User: The target is a CopG family ribbon-helix-helix protein from Archaea.

Target sequence: MAIISVSLPQETLEELDKTVLIGGYKSRSDALRYSINLISKDLEKTETADNKITGVLVLMHEEKHEHAFSKARHDFEELIKTSIHNQLGGGKCLELFILEGEAKKVSELMKACRKSGRAQYLKLITT

Starting minibinder: NKSEKFEIYVKSGNRRLRFYVNLRNLSKRARKAIRREIKRFIEFTEKQADEEDIETFLEKVMEPAEKTAKRILKAIKKIEKEEKKK

Backbone model:
Amino acid sequence: MAIISVSLPQETLEELDKTVLIGGYKSRSDALRYSINLISKDLEKTETADNKITGVLVLMHEEKHEHAFSKARHDFEELIKTSIHNQLGGGKCLELFILEGEAKKVSELMKACRKSGRAQYLKLITT
Amino acid sequence: NKSEKFEIYVKSGNRRLRFYVNLRNLSKRARKAIRREIKRFIEFTEKQADEEDIETFLEKVMEPAEKTAKRILKAIKKIEKEEKKK
Repeated sequence: MAIISVSLPQETLEELDKTVLIGGYKSRSDALRYSINLISKDLEKTETADNKITGVLVLMHEEKHEHAFSKARHDFEELIKTSIHNQLGGGKCLELFILEGEAKKVSELMKACRKSGRAQYLKLITT
Repeated sequence: NKSEKFEIYVKSGNRRLRFYVNLRNLSKRARKAIRREIKRFIEFTEKQADEEDIETFLEKVMEPAEKTAKRILKAIKKIEKEEKKK
């Protein structure tokens, strides 16, 4: 058993405690363990697939952080068949990337988008 | 397969919205289908643009954005399947 300390924004901590209460988890650690298991299984599904993936990546970020994502879009240009970039006002950008390619490359793109910590929303939709 | 870029501006209520679309390496049929779905999404987003609170506006458009993504994906797969049968 390992003991760790984490730094969380106040809003995130409030959501965690709300989740523990409403979800009936025994503790923050219990809720986190369950959450990590869910995330890990989703990641394994993408990374272990040997097949090509056709899907859509939905990404939201603050406009001021655009540079955090520009390299990823360039490096994975061949994977991205269509991009829709929507400036929503209020300093937010919503992007849709229609992807077709190897599952490992899609996983790498998602890792690149997460790397900065600036993705406010990141979801891969597949069929 | 061809590439095309276009930009759509929408002014509605208190909000100015820009949609930059880049269609790459897609057949003519696929691009036409995607443009139709994007137009539908833009029209929906325009109807929500009077919402002054940005977080509430985003909540209202995220589910439609995901549905648009699914419809685009379904259309692309159908068109590619039909083109490969020949």

Reply: All structures and binding outcomes here are predicted from modelled interfaces, not measured.

User: The first mutant has valine in place of the binder's Phe19, isoleucine in place of Leu73 and arginine in place of Glu80. On the target, Phe19 touches Asn86, Leu73 touches Thr54 to Val56, Thr126 and Thr127, and Glu80 sits near the like-charged Glu100. Does this weaken the predicted interaction?

Reply: Yes, it is predicted to weaken. No reliable pose emerges, and the three changes cannot be separated.

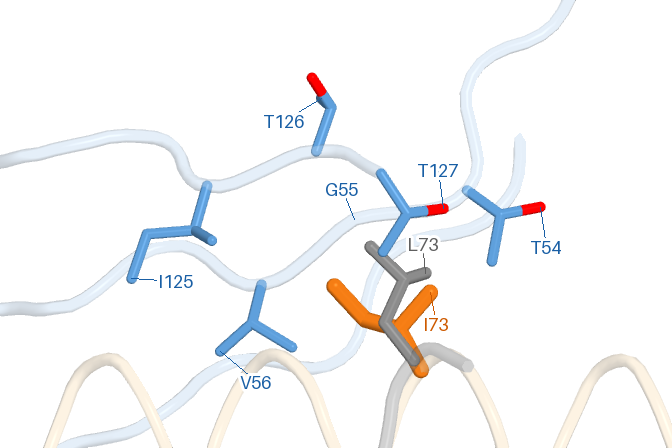
Isoleucine replacing Leu73 near target Val56 and Thr126, with the old side chain gray, the new orange and the target blue. In every panel, a dashed line is a polar contact in that particular model; a bond that most other predictions lack is treated as absent in the text.

User: Would glutamine in place of Val21, a strand residue resting on target Ile84, alter predicted binding?

Reply: Yes, modelled binding is weaker, with an uncertain pose. A polar amide probably suits isoleucine's hydrocarbon poorly.

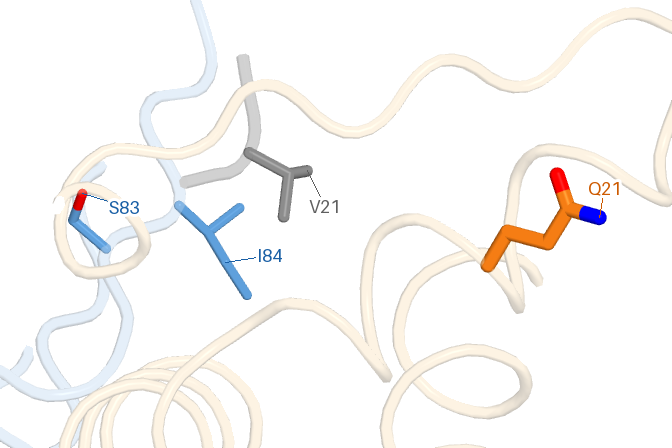
Glutamine replacing Val21, overlaid on the earlier pose by target Ser83 and Ile84.

User: Take tryptophan in place of Leu26, a loop residue against target Lys81, and valine in place of Thr45, which has no lasting target contact. Would you expect a destabilised complex?

Reply: No, it is likely stabilised, and this becomes the working design. Trp26 hydrogen-bonds to the target's Lys81 backbone and Thr82, and reaches Ile98. Val45 makes no lasting contact, so the large ring plausibly helps, though neither change is tested alone.

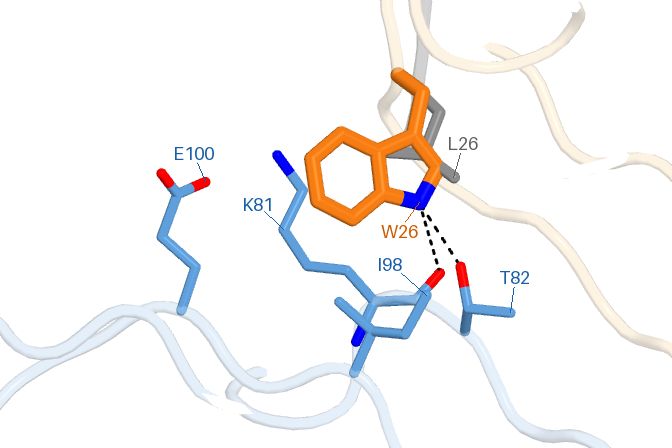
Tryptophan replacing Leu26 near target Lys81, Thr82 and Ile98.

User: Does lysine in place of Arg18, which packs and pairs backbones with target Gln87, weaken the modelled interaction?

Reply: No, it is essentially unaffected, so the working design stands. Both contacts persist, presumably because backbone pairing does not need arginine's tip.

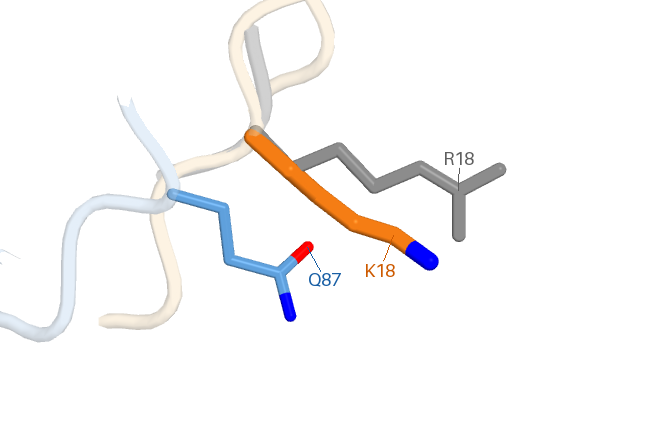
Lysine replacing Arg18 beside target Gln87.

User: Would isoleucine in place of both Phe19, on target Asn86, and Leu58, on target Leu88 and Lys92, alter predicted binding?

Reply: No, the prediction is essentially level, and neither is kept. Ile19 still meets Asn86, while Ile58 retains Lys92 but loses Leu88. Staying hydrophobic may be enough here.

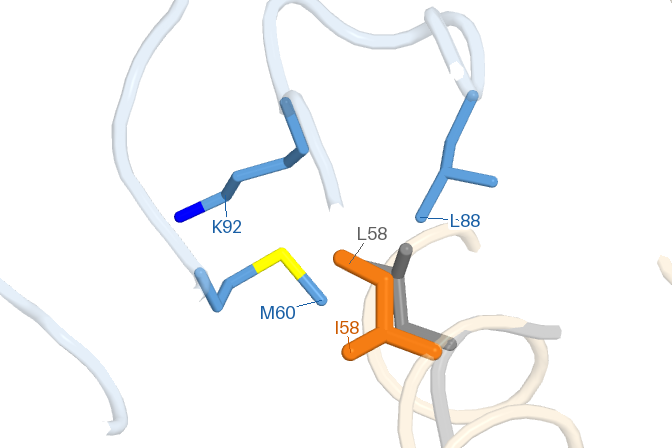
Isoleucine replacing Leu58 near target Met60, Leu88 and Lys92.

User: Would you expect isoleucine in place of Leu73, alone, to destabilise the complex? The leucine, in the second helix, covers target residues 54 to 56 and 125 to 127.

Reply: No, the complex is likely stabilised, and the change is kept. Ile73 gives up target Thr54 and Thr127, but binder Ile76 picks up Thr54 and binder Lys77 bonds to the target's Thr126 backbone. The branched shape may seat the helix better. The first mutant's loss therefore probably involved its other changes.

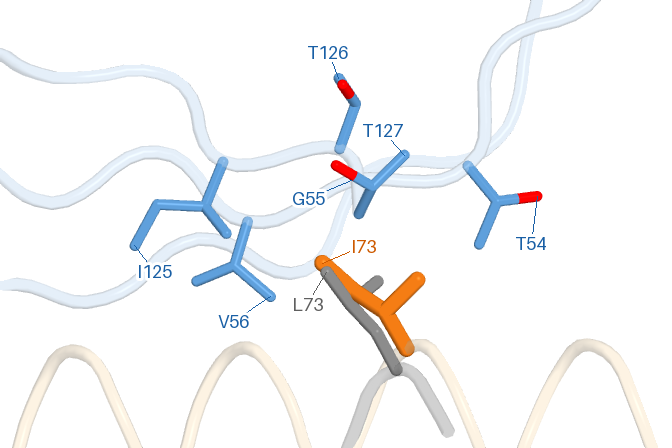
Isoleucine replacing Leu73 near target Gly55, Val56, Ile125 and Thr126.

User: Next come glutamine in place of Tyr20 and leucine in place of Lys77. Tyr20 pairs with target His85 and packs on it and Gln87, while Lys77 bonds to target Thr126. Does the modelled interaction weaken?

Reply: Yes, greatly, and no trustworthy pose remains. Losing either the aromatic surface or the lysine's hydrogen bond could be responsible.

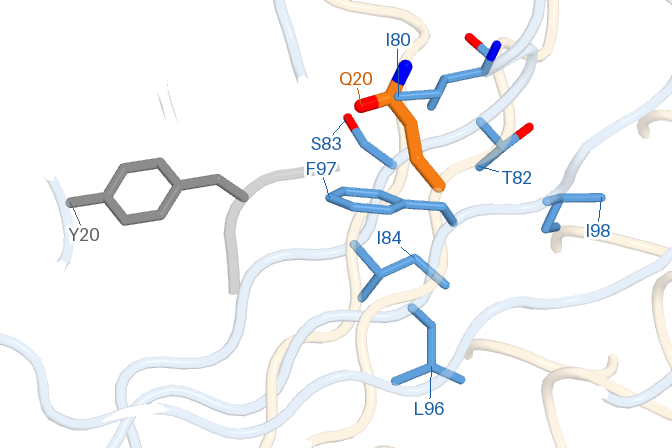
Glutamine replacing Tyr20, overlaid on the earlier pose with target Ser83, Ile84 and Leu96.

User: Would valine in place of Phe19, on target Asn86, with glycine in place of Asn25, whose backbone bonds to target Lys81, alter predicted binding?

Reply: Yes, it is predicted to be far weaker. Val19 only grazes target Ile84 and His85, Gly25 only grazes Lys81, and binder Trp26 loses its bond to Lys81. Valine may be too small, or glycine may loosen the loop.

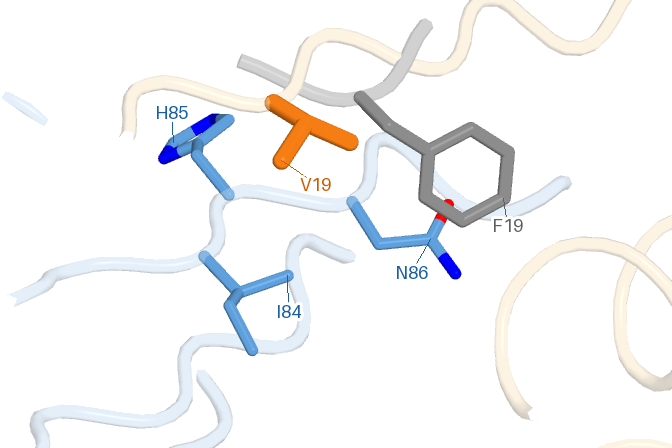
Valine replacing Phe19 near target Ile84, His85 and Asn86.

User: Consider proline in place of Asn22, which pairs backbones with target Ser83, and asparagine in place of Ala65, which brushes target Leu94 and Leu96. Would you expect destabilisation?

Reply: Yes, likely severe, with no dependable pose. Proline lacks the backbone NH used in strand pairing, and asparagine brings polarity near two leucines. Either could hurt.

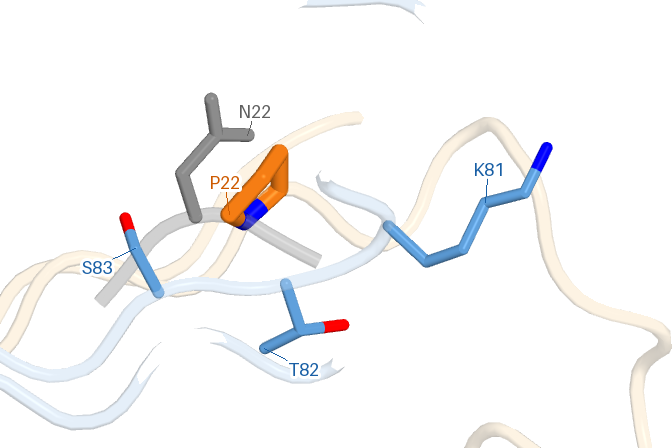
Proline replacing Asn22 near target Thr82 and Ser83.

User: Do alanine in place of Glu66 and leucine in place of Ile76 weaken the modelled interaction? On the target, Glu66 hydrogen-bonds to Tyr121, forms a salt bridge with Lys123 and touches Ile125, while Ile76 meets Thr54.

Reply: Yes, greatly. The modelled binder shifts, both new residues make only glancing contact, and binder residues 24 to 26 lose hydrogen bonds. Removing glutamate's polar anchor is a plausible cause, though Leu76 may contribute.

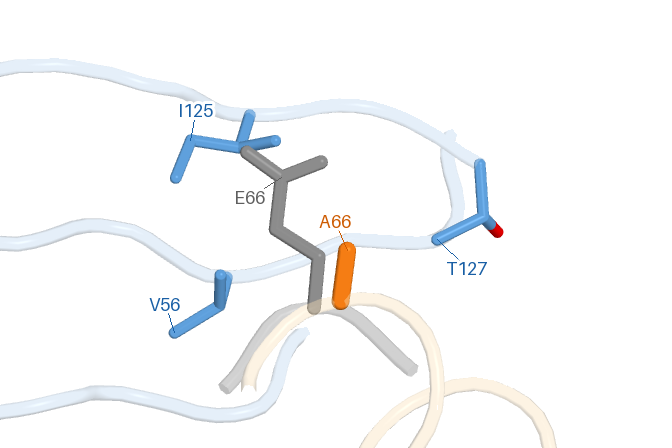
Alanine replacing Glu66 near target Val56, Ile125 and Thr127, with the old binder overlaid on the new pose.

User: Would phenylalanine in place of Leu23, lysine in place of Leu58 and proline in place of Glu66 alter predicted binding? On the target, Leu23 skims Lys81 and Thr82, Leu58 contacts Met60, Leu88 and Lys92, and Glu66 holds Tyr121 and Lys123.

Reply: Yes, modelled binding is far weaker and the pose unresolved. A charge in a greasy patch and a proline within a helix are both suspects.

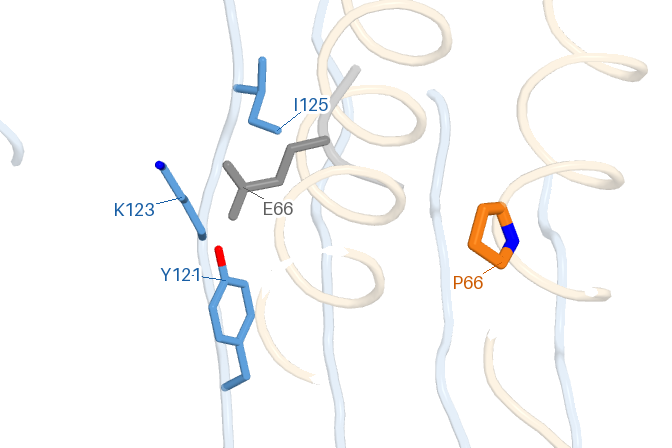
Proline replacing Glu66, overlaid on the earlier pose by target Tyr121, Lys123 and Ile125.

User: Would you expect leucine in place of Val61, a helix residue just reaching target Leu94, to destabilise the complex?

Reply: Yes, it is likely much destabilised. Without a credible pose, contacts cannot explain why.

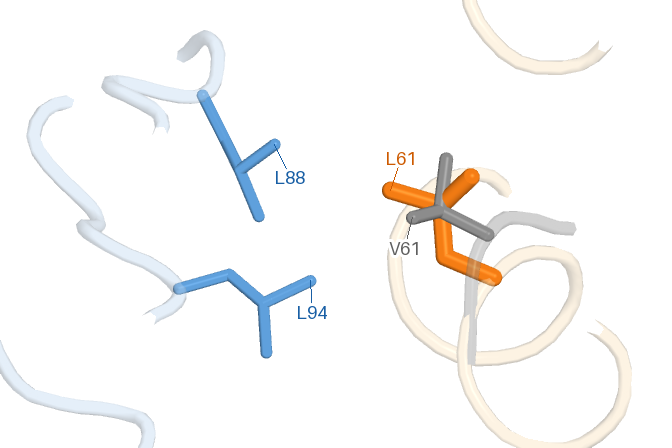
Leucine replacing Val61 near target Leu88 and Leu94.

User: Take aspartate in place of Arg18, leucine in place of Lys70 and valine in place of Ile72, which touch target Gln87, Ile125 and Ile98 respectively. Does the modelled interaction weaken?

Reply: Yes, sharply. All three keep their partners, so direct contacts explain little. Elsewhere, binder Asn25 loses its bond to target Lys81, and binder Lys77 switches from target Thr126 to Thr127.

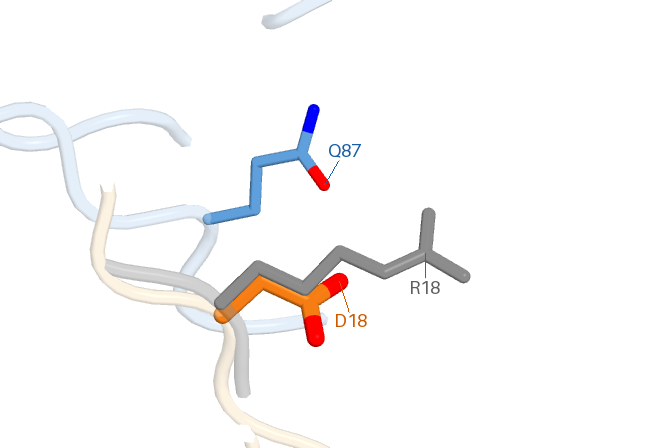
Aspartate replacing Arg18 beside target Gln87.

User: Would aspartate in place of Asn14, a loop residue without lasting contact, and lysine in place of Arg24 alter predicted binding? Arg24 pairs with target Lys81 and forms salt bridges with Glu77 and Glu78.

Reply: No, essentially no difference is predicted, so neither is kept. Lys24 loses the salt bridges but keeps bonds to the target's Glu77 and Lys81 backbones, suggesting those bridges are dispensable.

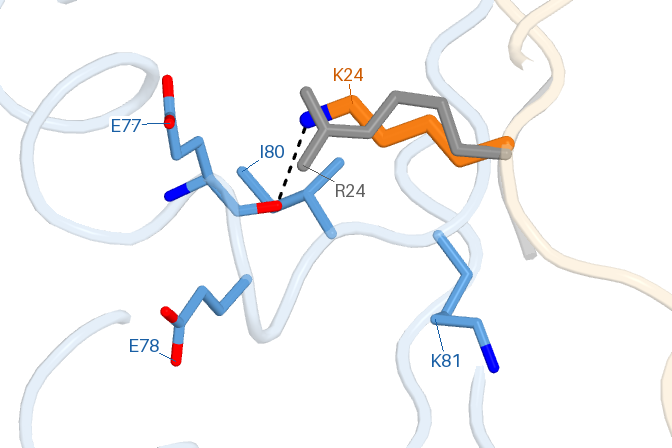
Lysine replacing Arg24 near target Glu77, Glu78 and Lys81.

User: Would you expect glutamine in place of Leu23, which skims target Lys81 and Thr82, to destabilise the complex?

Reply: No, stability likely stays the same, as does the working design. Gln23 hydrogen-bonds to Thr82, perhaps merely replacing a bond to water.

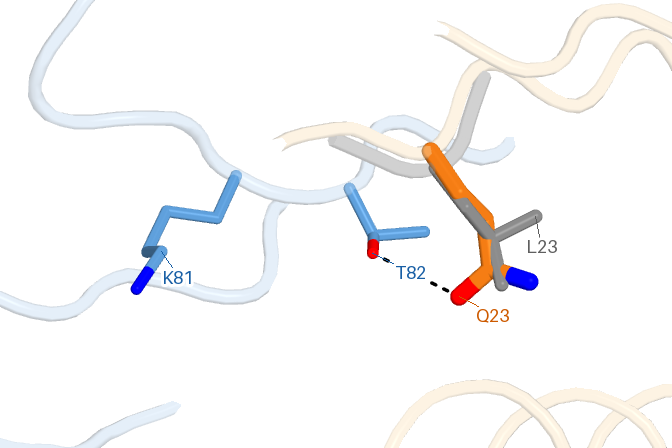
Glutamine replacing Leu23 near target Lys81 and Thr82.

User: Do leucine in place of Asn22, glutamine in place of Asn25 and asparagine in place of Glu66 weaken the modelled interaction? The originals bond to target Ser83, to Lys81, and to Tyr121 and Lys123, respectively.

Reply: Yes, it is predicted to weaken. Bonds to Ser83, Lys81 and Tyr121 survive, but neutral Asn66 forfeits the Lys123 salt bridge and binder Trp26 loses its Lys81 bond. Either loss may matter.

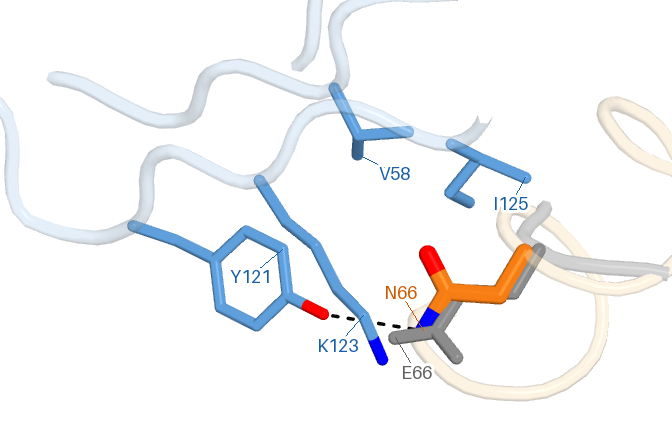
Asparagine replacing Glu66 near target Tyr121, Lys123 and Ile125.

User: Would lysine in place of Ser12, tyrosine in place of Phe57 and leucine in place of Val61 alter predicted binding? Ser12 has no lasting contact, Phe57 rests on target Leu88, and Val61 just reaches target Leu94.

Reply: Yes, modelled binding is stronger, and all three join the working design. Lys12 makes no lasting contact, Tyr57 keeps Leu88, and Leu61 packs against both leucines. Binder Arg15 gains a bond to Leu88's backbone, and binder Phe41 reaches Leu94. Since Leu61 alone fared badly, its fit apparently depends on one or both companions.

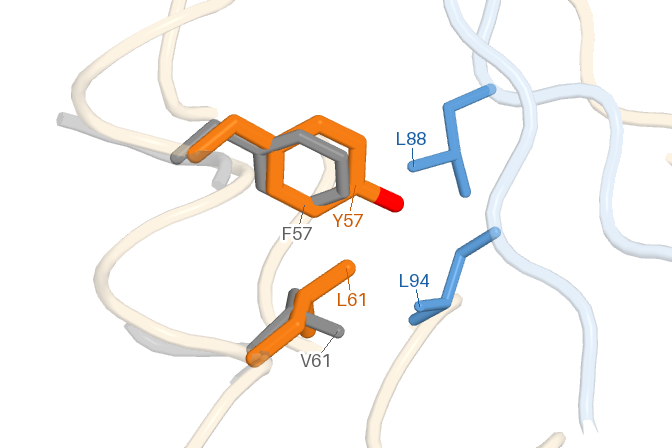
Leucine replacing Val61 and tyrosine replacing Phe57 near target Leu88 and Leu94.

User: In this working design, would you expect glutamine in place of Val21, on target Ile84, to destabilise the complex?

Reply: Yes, likely by a lot. Gln21 still touches Ile84, but binder Arg15 and Arg24 lose bonds to target Leu88 and Lys81. Again, a polar group seems ill suited here.

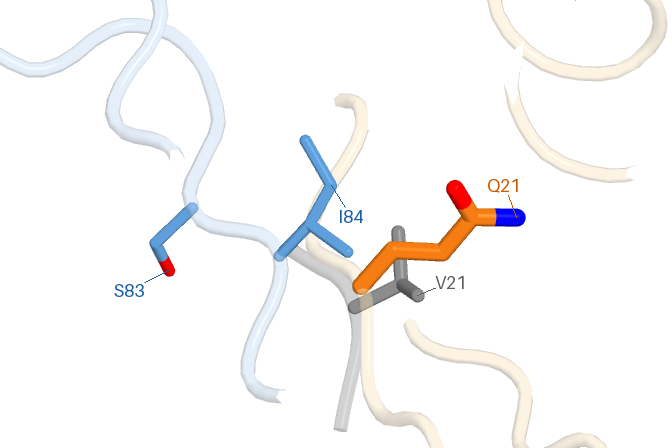
Glutamine replacing Val21 near target Ser83 and Ile84.

User: Which design is best overall, and what does this target want?

Reply: The best carries Lys12, Trp26, Val45, Tyr57, Leu61 and Ile73, and is predicted to bind far better than the start.

Final sequence: NKSEKFEIYVKKGNRRLRFYVNLRNWSKRARKAIRREIKRFIEFVEKQADEEDIETYLEKLMEPAEKTAKRIIKAIKKIEKEEKKK

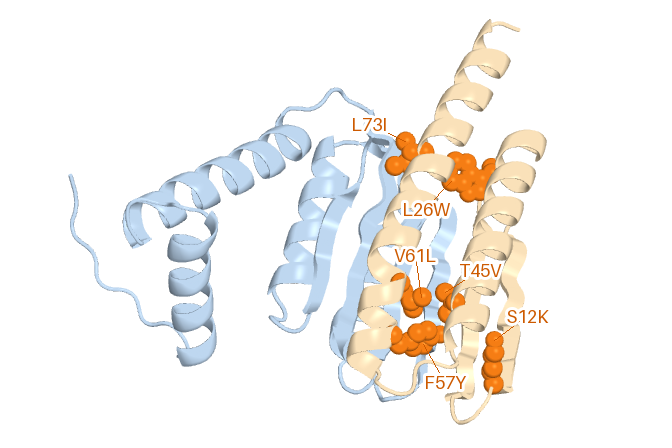
The final complex, with the target pale blue, the binder pale orange and changed side chains as orange spheres.

The predictions favor a binder strand paired along target Lys81 to Gln87, with hydrophobic side chains at binder positions 19 and 21 and probably Tyr20 and Trp26. Along the second helix, they favor nonpolar packing from positions 57, 58 and 61 around target Leu88, glutamate at 66 facing target Tyr121 and Lys123, and isoleucine at 73 against target Val56 and Ile125. Lysine is tolerated at binder positions 18 and 24, and glutamine at 23.

They disfavor glutamine at 21 and leucine at 61 without its companions. Less certainly, since these came in combinations, they disfavor valine at 19, glycine at 25, lysine at 58, loss of the charge at 66, and proline in the pairing strand or helix.